Client: Which surface of the target does this binder cover?

Consultant: A mostly helical face and its neighbouring loops, on a helix-turn-helix DNA binding domain protein from Caudoviricetes. Every structure and binding effect discussed here is computed, not measured.

Client: The target sequence is: MTTKIPAPRIPLSPLTAIENFLDVWGDPHLLYDIAGQLTCREFEALADLMLSLGADPGTVAEFEEAHASQDECGDMHCQCEHEECIKEREV

The starting minibinder, 73 residues long, is: HYRDRPKPLSPAKLRMFKALHRHLVDIAAPMIRGLRELMLRRGASPKVADEHAALFARNFRNLIEVLYRRINA

The predicted pose of the binder on its target:
Amino acid sequence: MTTKIPAPRIPLSPLTAIENFLDVWGDPHLLYDIAGQLTCREFEALADLMLSLGADPGTVAEFEEAHASQDECGDMHCQCEHEECIKEREV
Amino acid sequence: HYRDRPKPLSPAKLRMFKALHRHLVDIAAPMIRGLRELMLRRGASPKVADEHAALFARNFRNLIEVLYRRINA
């Protein structure tokens, strides 16, 4: 897929930089696309930053759910087949 | 309970993570200044604004470092 996203206007001003961050990192498509690739530490750092800047908590919650589901059942697989994971799924 | 283990990055994902890391590095200083200024404009005391800006700077530095380690792993 070719990307068509224009270059960010990062050096405009401090207040515009916050708006730019939230615009880029508040995109559900981007968040879903990266969620399975993040470790828990990486996810927590990003989510904490987003919430600290005033990102919508609902968007962060959807990101957390996507991260959790893809981390368990992503293309790499297979934490789900480990006996400990099976036991936790029993809930 | 998530496990905190890195997943291998495909070349396409590696390029995307590098771009995201560069974006964060580029906006870090102006974003931290912007947050402090925004809080002052909304009536926060200088002490409260400084405390929140320091928290954001720590969180921002943590994210940058985590991504840096991932793309160089």

For the first trial, does V66->I in the binder's second helix raise, lower or preserve binding?

Consultant: It roughly preserves predicted binding. Isoleucine adds one carbon to a branched, nonpolar side chain. Neither version settles into a reliable position on the target, so there are no contacts to compare. The start remains the working design.

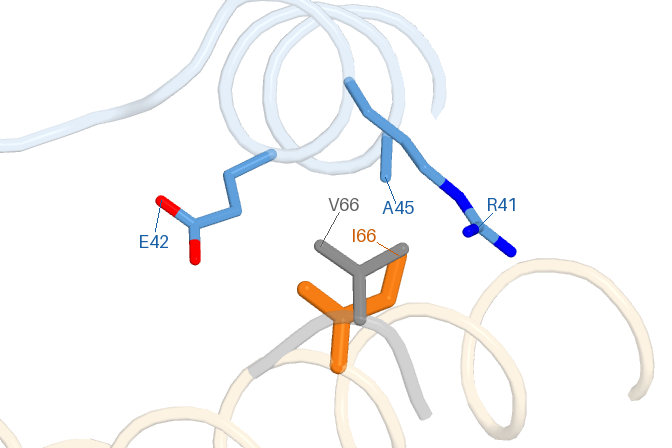
V66->I near target R41, E42 and A45, with the old side chain gray, the new one orange and target residues blue. These views use one predicted model apiece and draw its polar contacts as dashes; the text follows the consensus of the predictions, so the two can differ.

Client: Tell me plainly whether I27->Y, in the first helix, helps or harms.

Consultant: It is predicted to help greatly. The binder now has a well-defined placement, with Y27 hydrogen bonding to the backbone of target I10 and resting against target L12. Tyrosine probably suits this loop because it offers both a ring for packing and a hydroxyl, which isoleucine lacks. The substitution is kept.

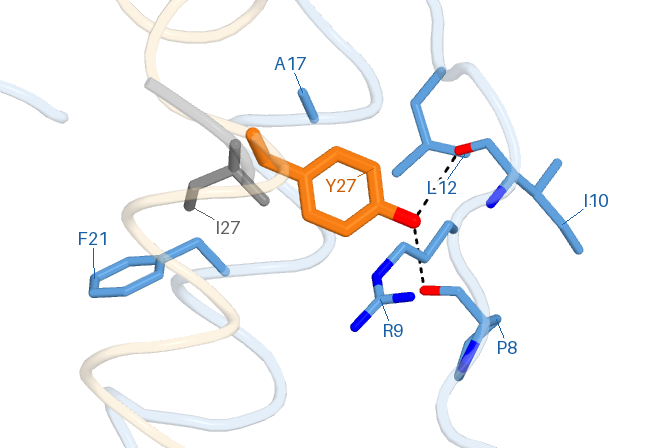
I27->Y with target P8, R9, I10, L12, A17 and F21.

Client: Following R70->L in the second helix, how does the binder compare with the working design?

Consultant: It is expected to bind far worse. Binder R70 forms a salt bridge with target E42 and a hydrogen bond to the backbone of target Q37. Leucine can make neither, which may be why the binder's placement becomes uncertain. R70 stays.

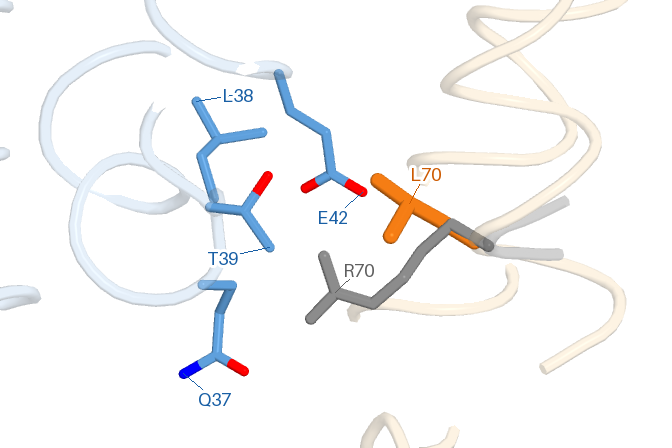
R70->L laid onto the earlier design's pose, with target Q37, L38, T39 and E42.

Client: Sort P8->N, in the binder's opening loop: stronger binder, weaker binder or no change?

Consultant: No real change is predicted. Proline has no lasting contact with the target, and asparagine only grazes target Q37, apparently too lightly to matter. The working design keeps proline.

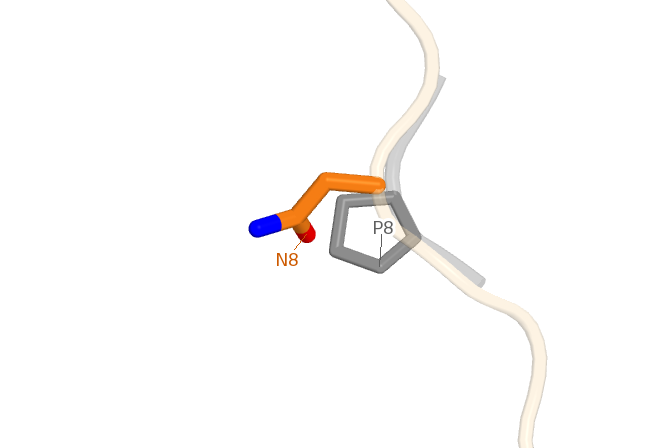
P8->N, with the old binder laid onto the new pose and no target residue near enough to draw.

Client: Does P8->Y at the same position raise, lower or preserve binding?

Consultant: It raises predicted binding and is carried forward. Tyrosine only brushes target Q37, much as asparagine does, while binder R3 gains contact with target D75. The larger side chain may shift the loop, but the contacts do not clearly explain the gain.

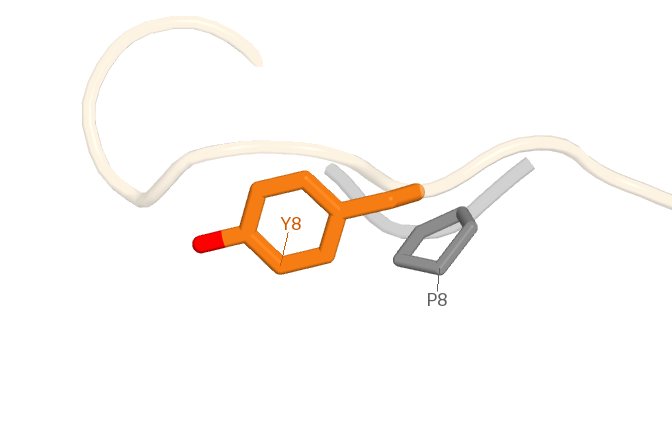
P8->Y, with no target residue near enough to draw.

Client: Does K13->M, early in the first helix, help or harm?

Consultant: Neither, really, in the prediction. Lysine lies against target D33 and I34 and forms a salt bridge with D33, whereas methionine lies against target I34 and Q37. Among other shifts, binder M16 moves from target I34 to W25. New packing may offset the lost charge pair. K13 stays.

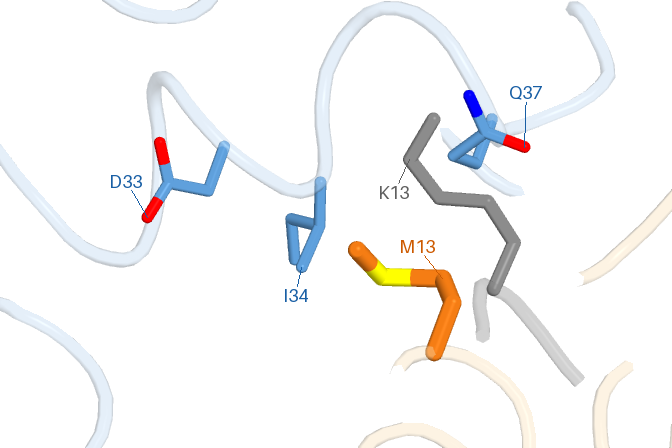
K13->M with target D33, I34 and Q37.

Client: After L20->F in the first helix, how does the binder compare?

Consultant: Its modelled binding is far worse than the working design's. Leucine sits among target F21, W25 and L46, and with phenylalanine the binder has no dependable placement. Both are hydrophobic, so the likely problem is a rigid ring too bulky for that space. L20 stays.

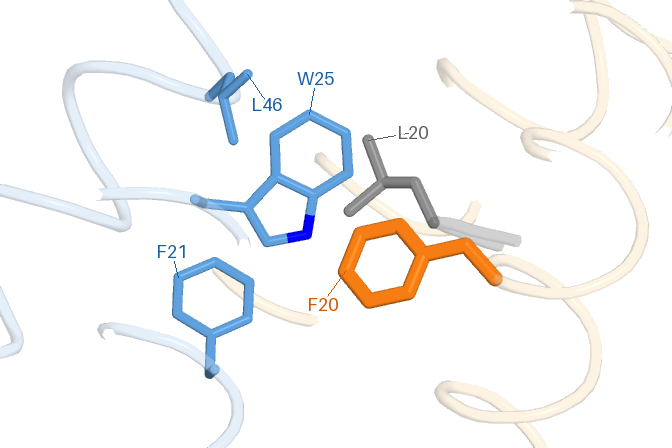
L20->F with target F21, W25 and L46.

Client: Which bin takes F17->L, also in the first helix: stronger, weaker or no change?

Consultant: No change, as computed. Phenylalanine contacts target I34, Q37 and L38, while the smaller leucine just reaches L38. Binder M16 picks up target W25, which may compensate. The working design retains F17.

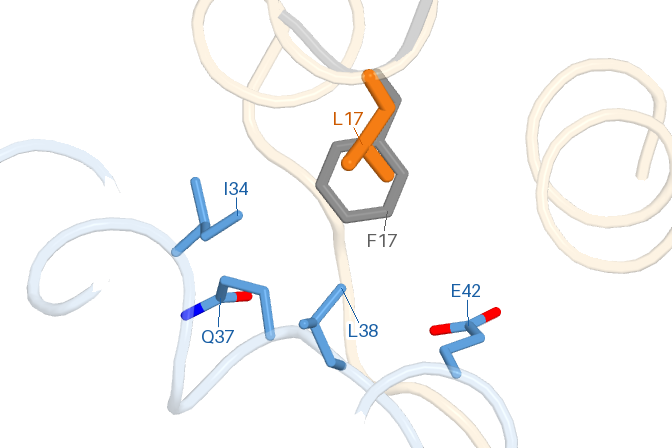
F17->L with target I34, Q37, L38 and E42.

Client: Does M31->V, further along that helix, raise, lower or preserve binding?

Consultant: It lowers predicted binding sharply. Methionine reaches into a hydrophobic patch made of target A17, I18, F21 and L53. With valine, no convincing bound arrangement emerges. A short, branched side chain probably cannot fill the space that a long, flexible one does. M31 stays.

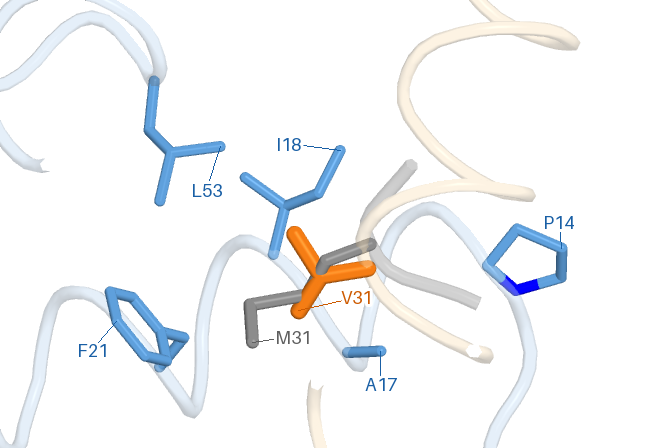
M31->V with target P14, A17, I18, F21 and L53.

Client: Back at binder position 27, does Y27->S help or harm?

Consultant: It harms predicted binding. Serine makes no stable target contact, giving up the hydrogen bond to target I10 and the packing against L12. Binder H23 also loses its hold on target N20. Since isoleucine and serine both fare worse than tyrosine, the site seems to favor a hydroxyl carried out to the loop on a ring. Y27 stays.

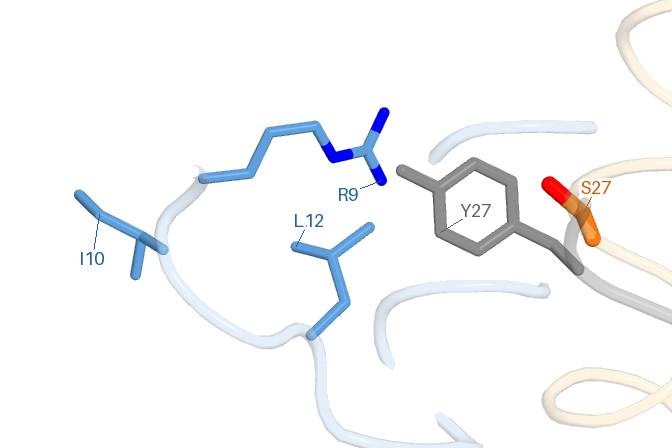
Y27->S with target R9, I10 and L12.

Client: Following F60->V in the second helix, how does the binder compare with the working design?

Consultant: It is predicted to bind comparably. Either side chain meets target L49, suggesting that this contact does not need a ring. Binder N59 also gains contact with L49, while binder R3 and F17 lose target D75 and Q37, respectively. F60 is retained.

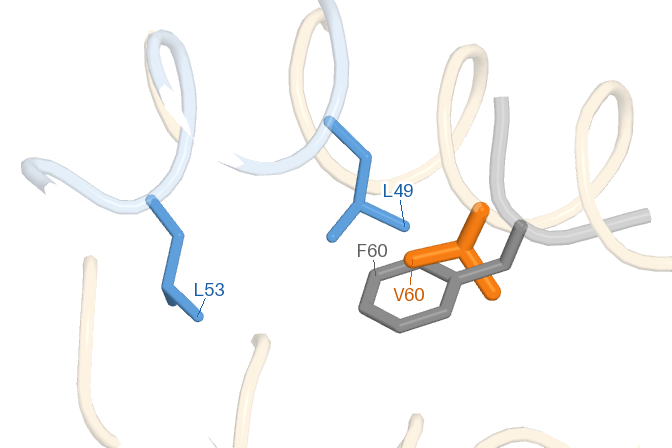
F60->V with target L49 and L53.

Client: Sort F56->V, one helical turn earlier: stronger, weaker or no change?

Consultant: A stronger binder, by prediction. Both residues lie against target S52, but with valine, binder N59 contacts target D48 and L49 and hydrogen bonds to the D48 backbone. A few contacts lapse, including binder L20 with target L46 and binder L63 with target L49. The smaller side chain may let this stretch of helix sit more snugly. V56 joins the working design.

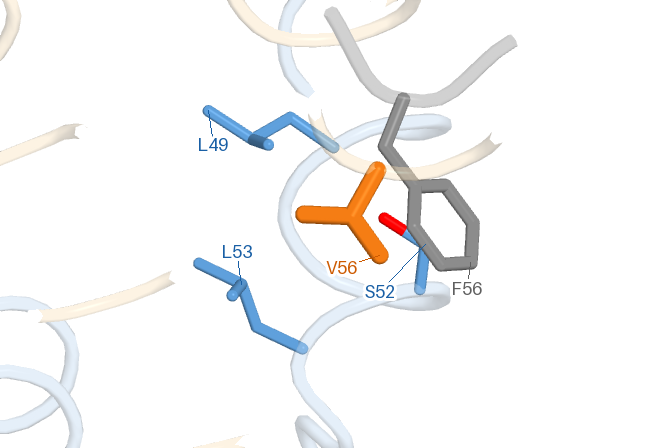
F56->V with target L49, S52 and L53.

Client: Does R70->N in the second helix raise, lower or preserve binding?

Consultant: It lowers computed binding greatly. Asparagine hydrogen bonds to target E42, but arginine's salt bridge and its bond to the target Q37 backbone are gone. Other losses include the salt bridge from binder K7 to target D71. Taken with the leucine trial, this suggests that the site needs arginine's charge and reach, and that polarity alone is insufficient. R70 stays.

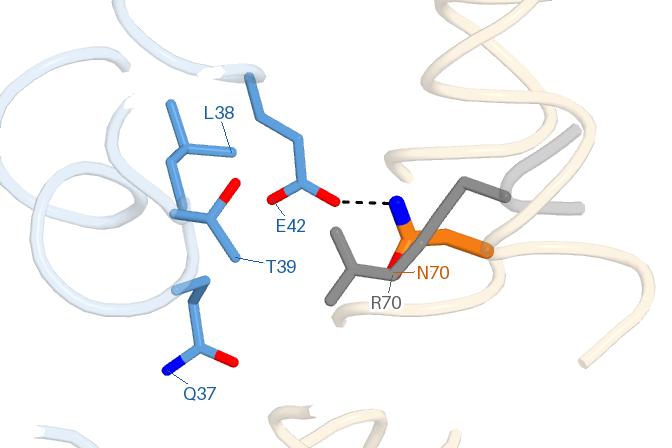
R70->N with target Q37, L38, T39 and E42.

Client: Plainly, does L63->K in the second helix help or harm?

Consultant: It harms predicted binding severely. Leucine rests on target A45 and L46. Lysine keeps both, adds target L49 and hydrogen bonds to the target E42 backbone, although binder N59 loses target D48. The likely cost is burying a charge against a nonpolar surface, which added contacts need not repay. L63 stays.

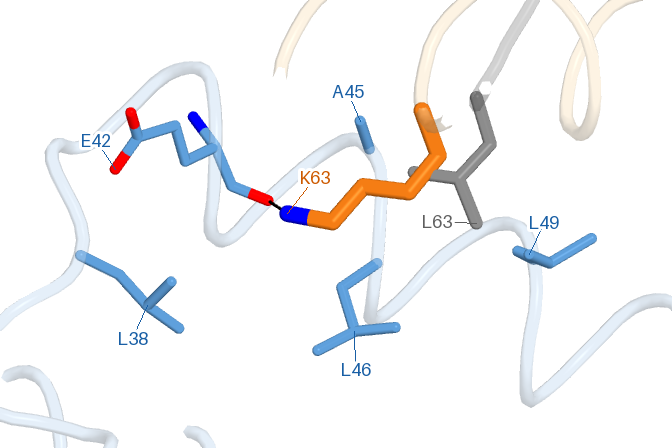
L63->K with target L38, E42, A45, L46 and L49.

Client: With L35->A in the first helix, how does the binder compare?

Consultant: It is expected to bind better than the working design, and the substitution is kept. Leucine presses against target I18, which alanine hardly reaches. Elsewhere, binder F17 gains target I34, and binder H23 loses its hydrogen bond to target N20. Relief of crowding is plausible, but the contacts alone do not establish the cause.

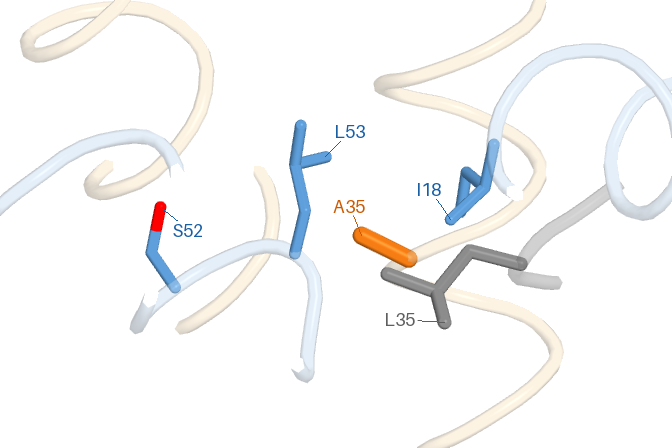
L35->A with target I18, S52 and L53.

Client: Where does D26->Q in the first helix fall: stronger, weaker or no change?

Consultant: No appreciable change in predicted binding. Both residues lie against target R9, though glutamine drops the negative charge and a backbone hydrogen bond with R9. Binder F17 and Y27 also lose packing with target I34 and I10, respectively. These particular contacts seem to matter little. D26 stays.

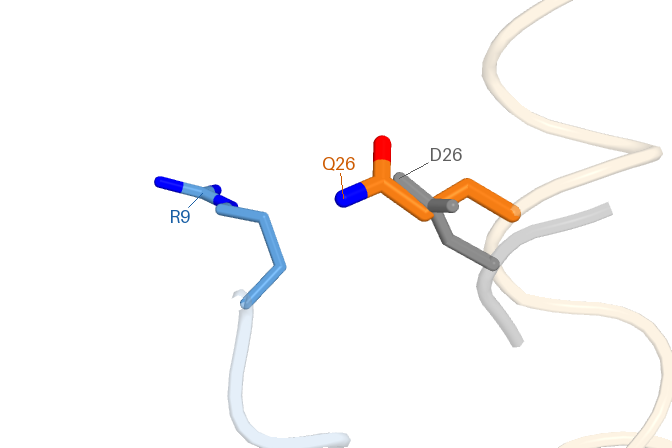
D26->Q with target R9.

Client: Which design comes out best overall?

Consultant: The one carrying P8->Y/I27->Y/L35->A/F56->V. It is predicted to bind far better than the start, with a confidently modelled interface. Its sequence is: HYRDRPKYLSPAKLRMFKALHRHLVDYAAPMIRGARELMLRRGASPKVADEHAALVARNFRNLIEVLYRRINA

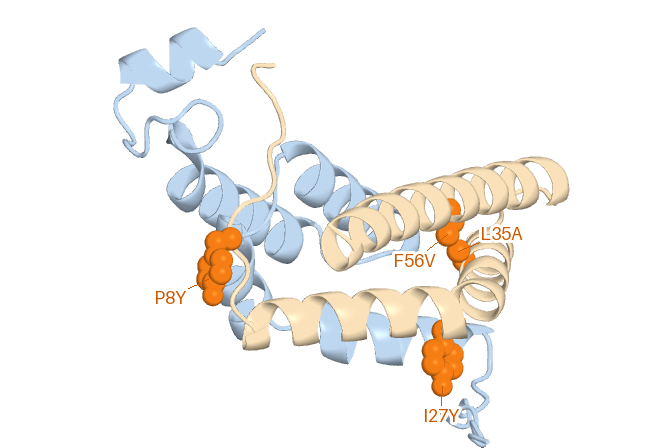
The whole final complex, with the target pale blue, the binder pale orange and the side chains that differ from the start as orange spheres.

Client: So what does this target want from a binder?

Consultant: The predictions favor a well-fitted hydrophobic centre with polar anchors on either side. In the centre, binder L20 meets target F21 and W25, the long M31 reaches the patch around target I18 and L53, and the uncharged L63 covers target A45, L46 and L49. The anchors are binder Y27, bonding to the backbone of target I10, and binder R70, pairing with target E42.

They also favor smaller side chains at binder positions 35 and 56, and tyrosine at 8 for less certain reasons. Positions 13, 17, 26 and 60 tolerate the substitutions tried. The changes to avoid are a bulky ring at 20, a short side chain at 27 or 31, a positive charge at 63 and a shorter, neutral residue at 70.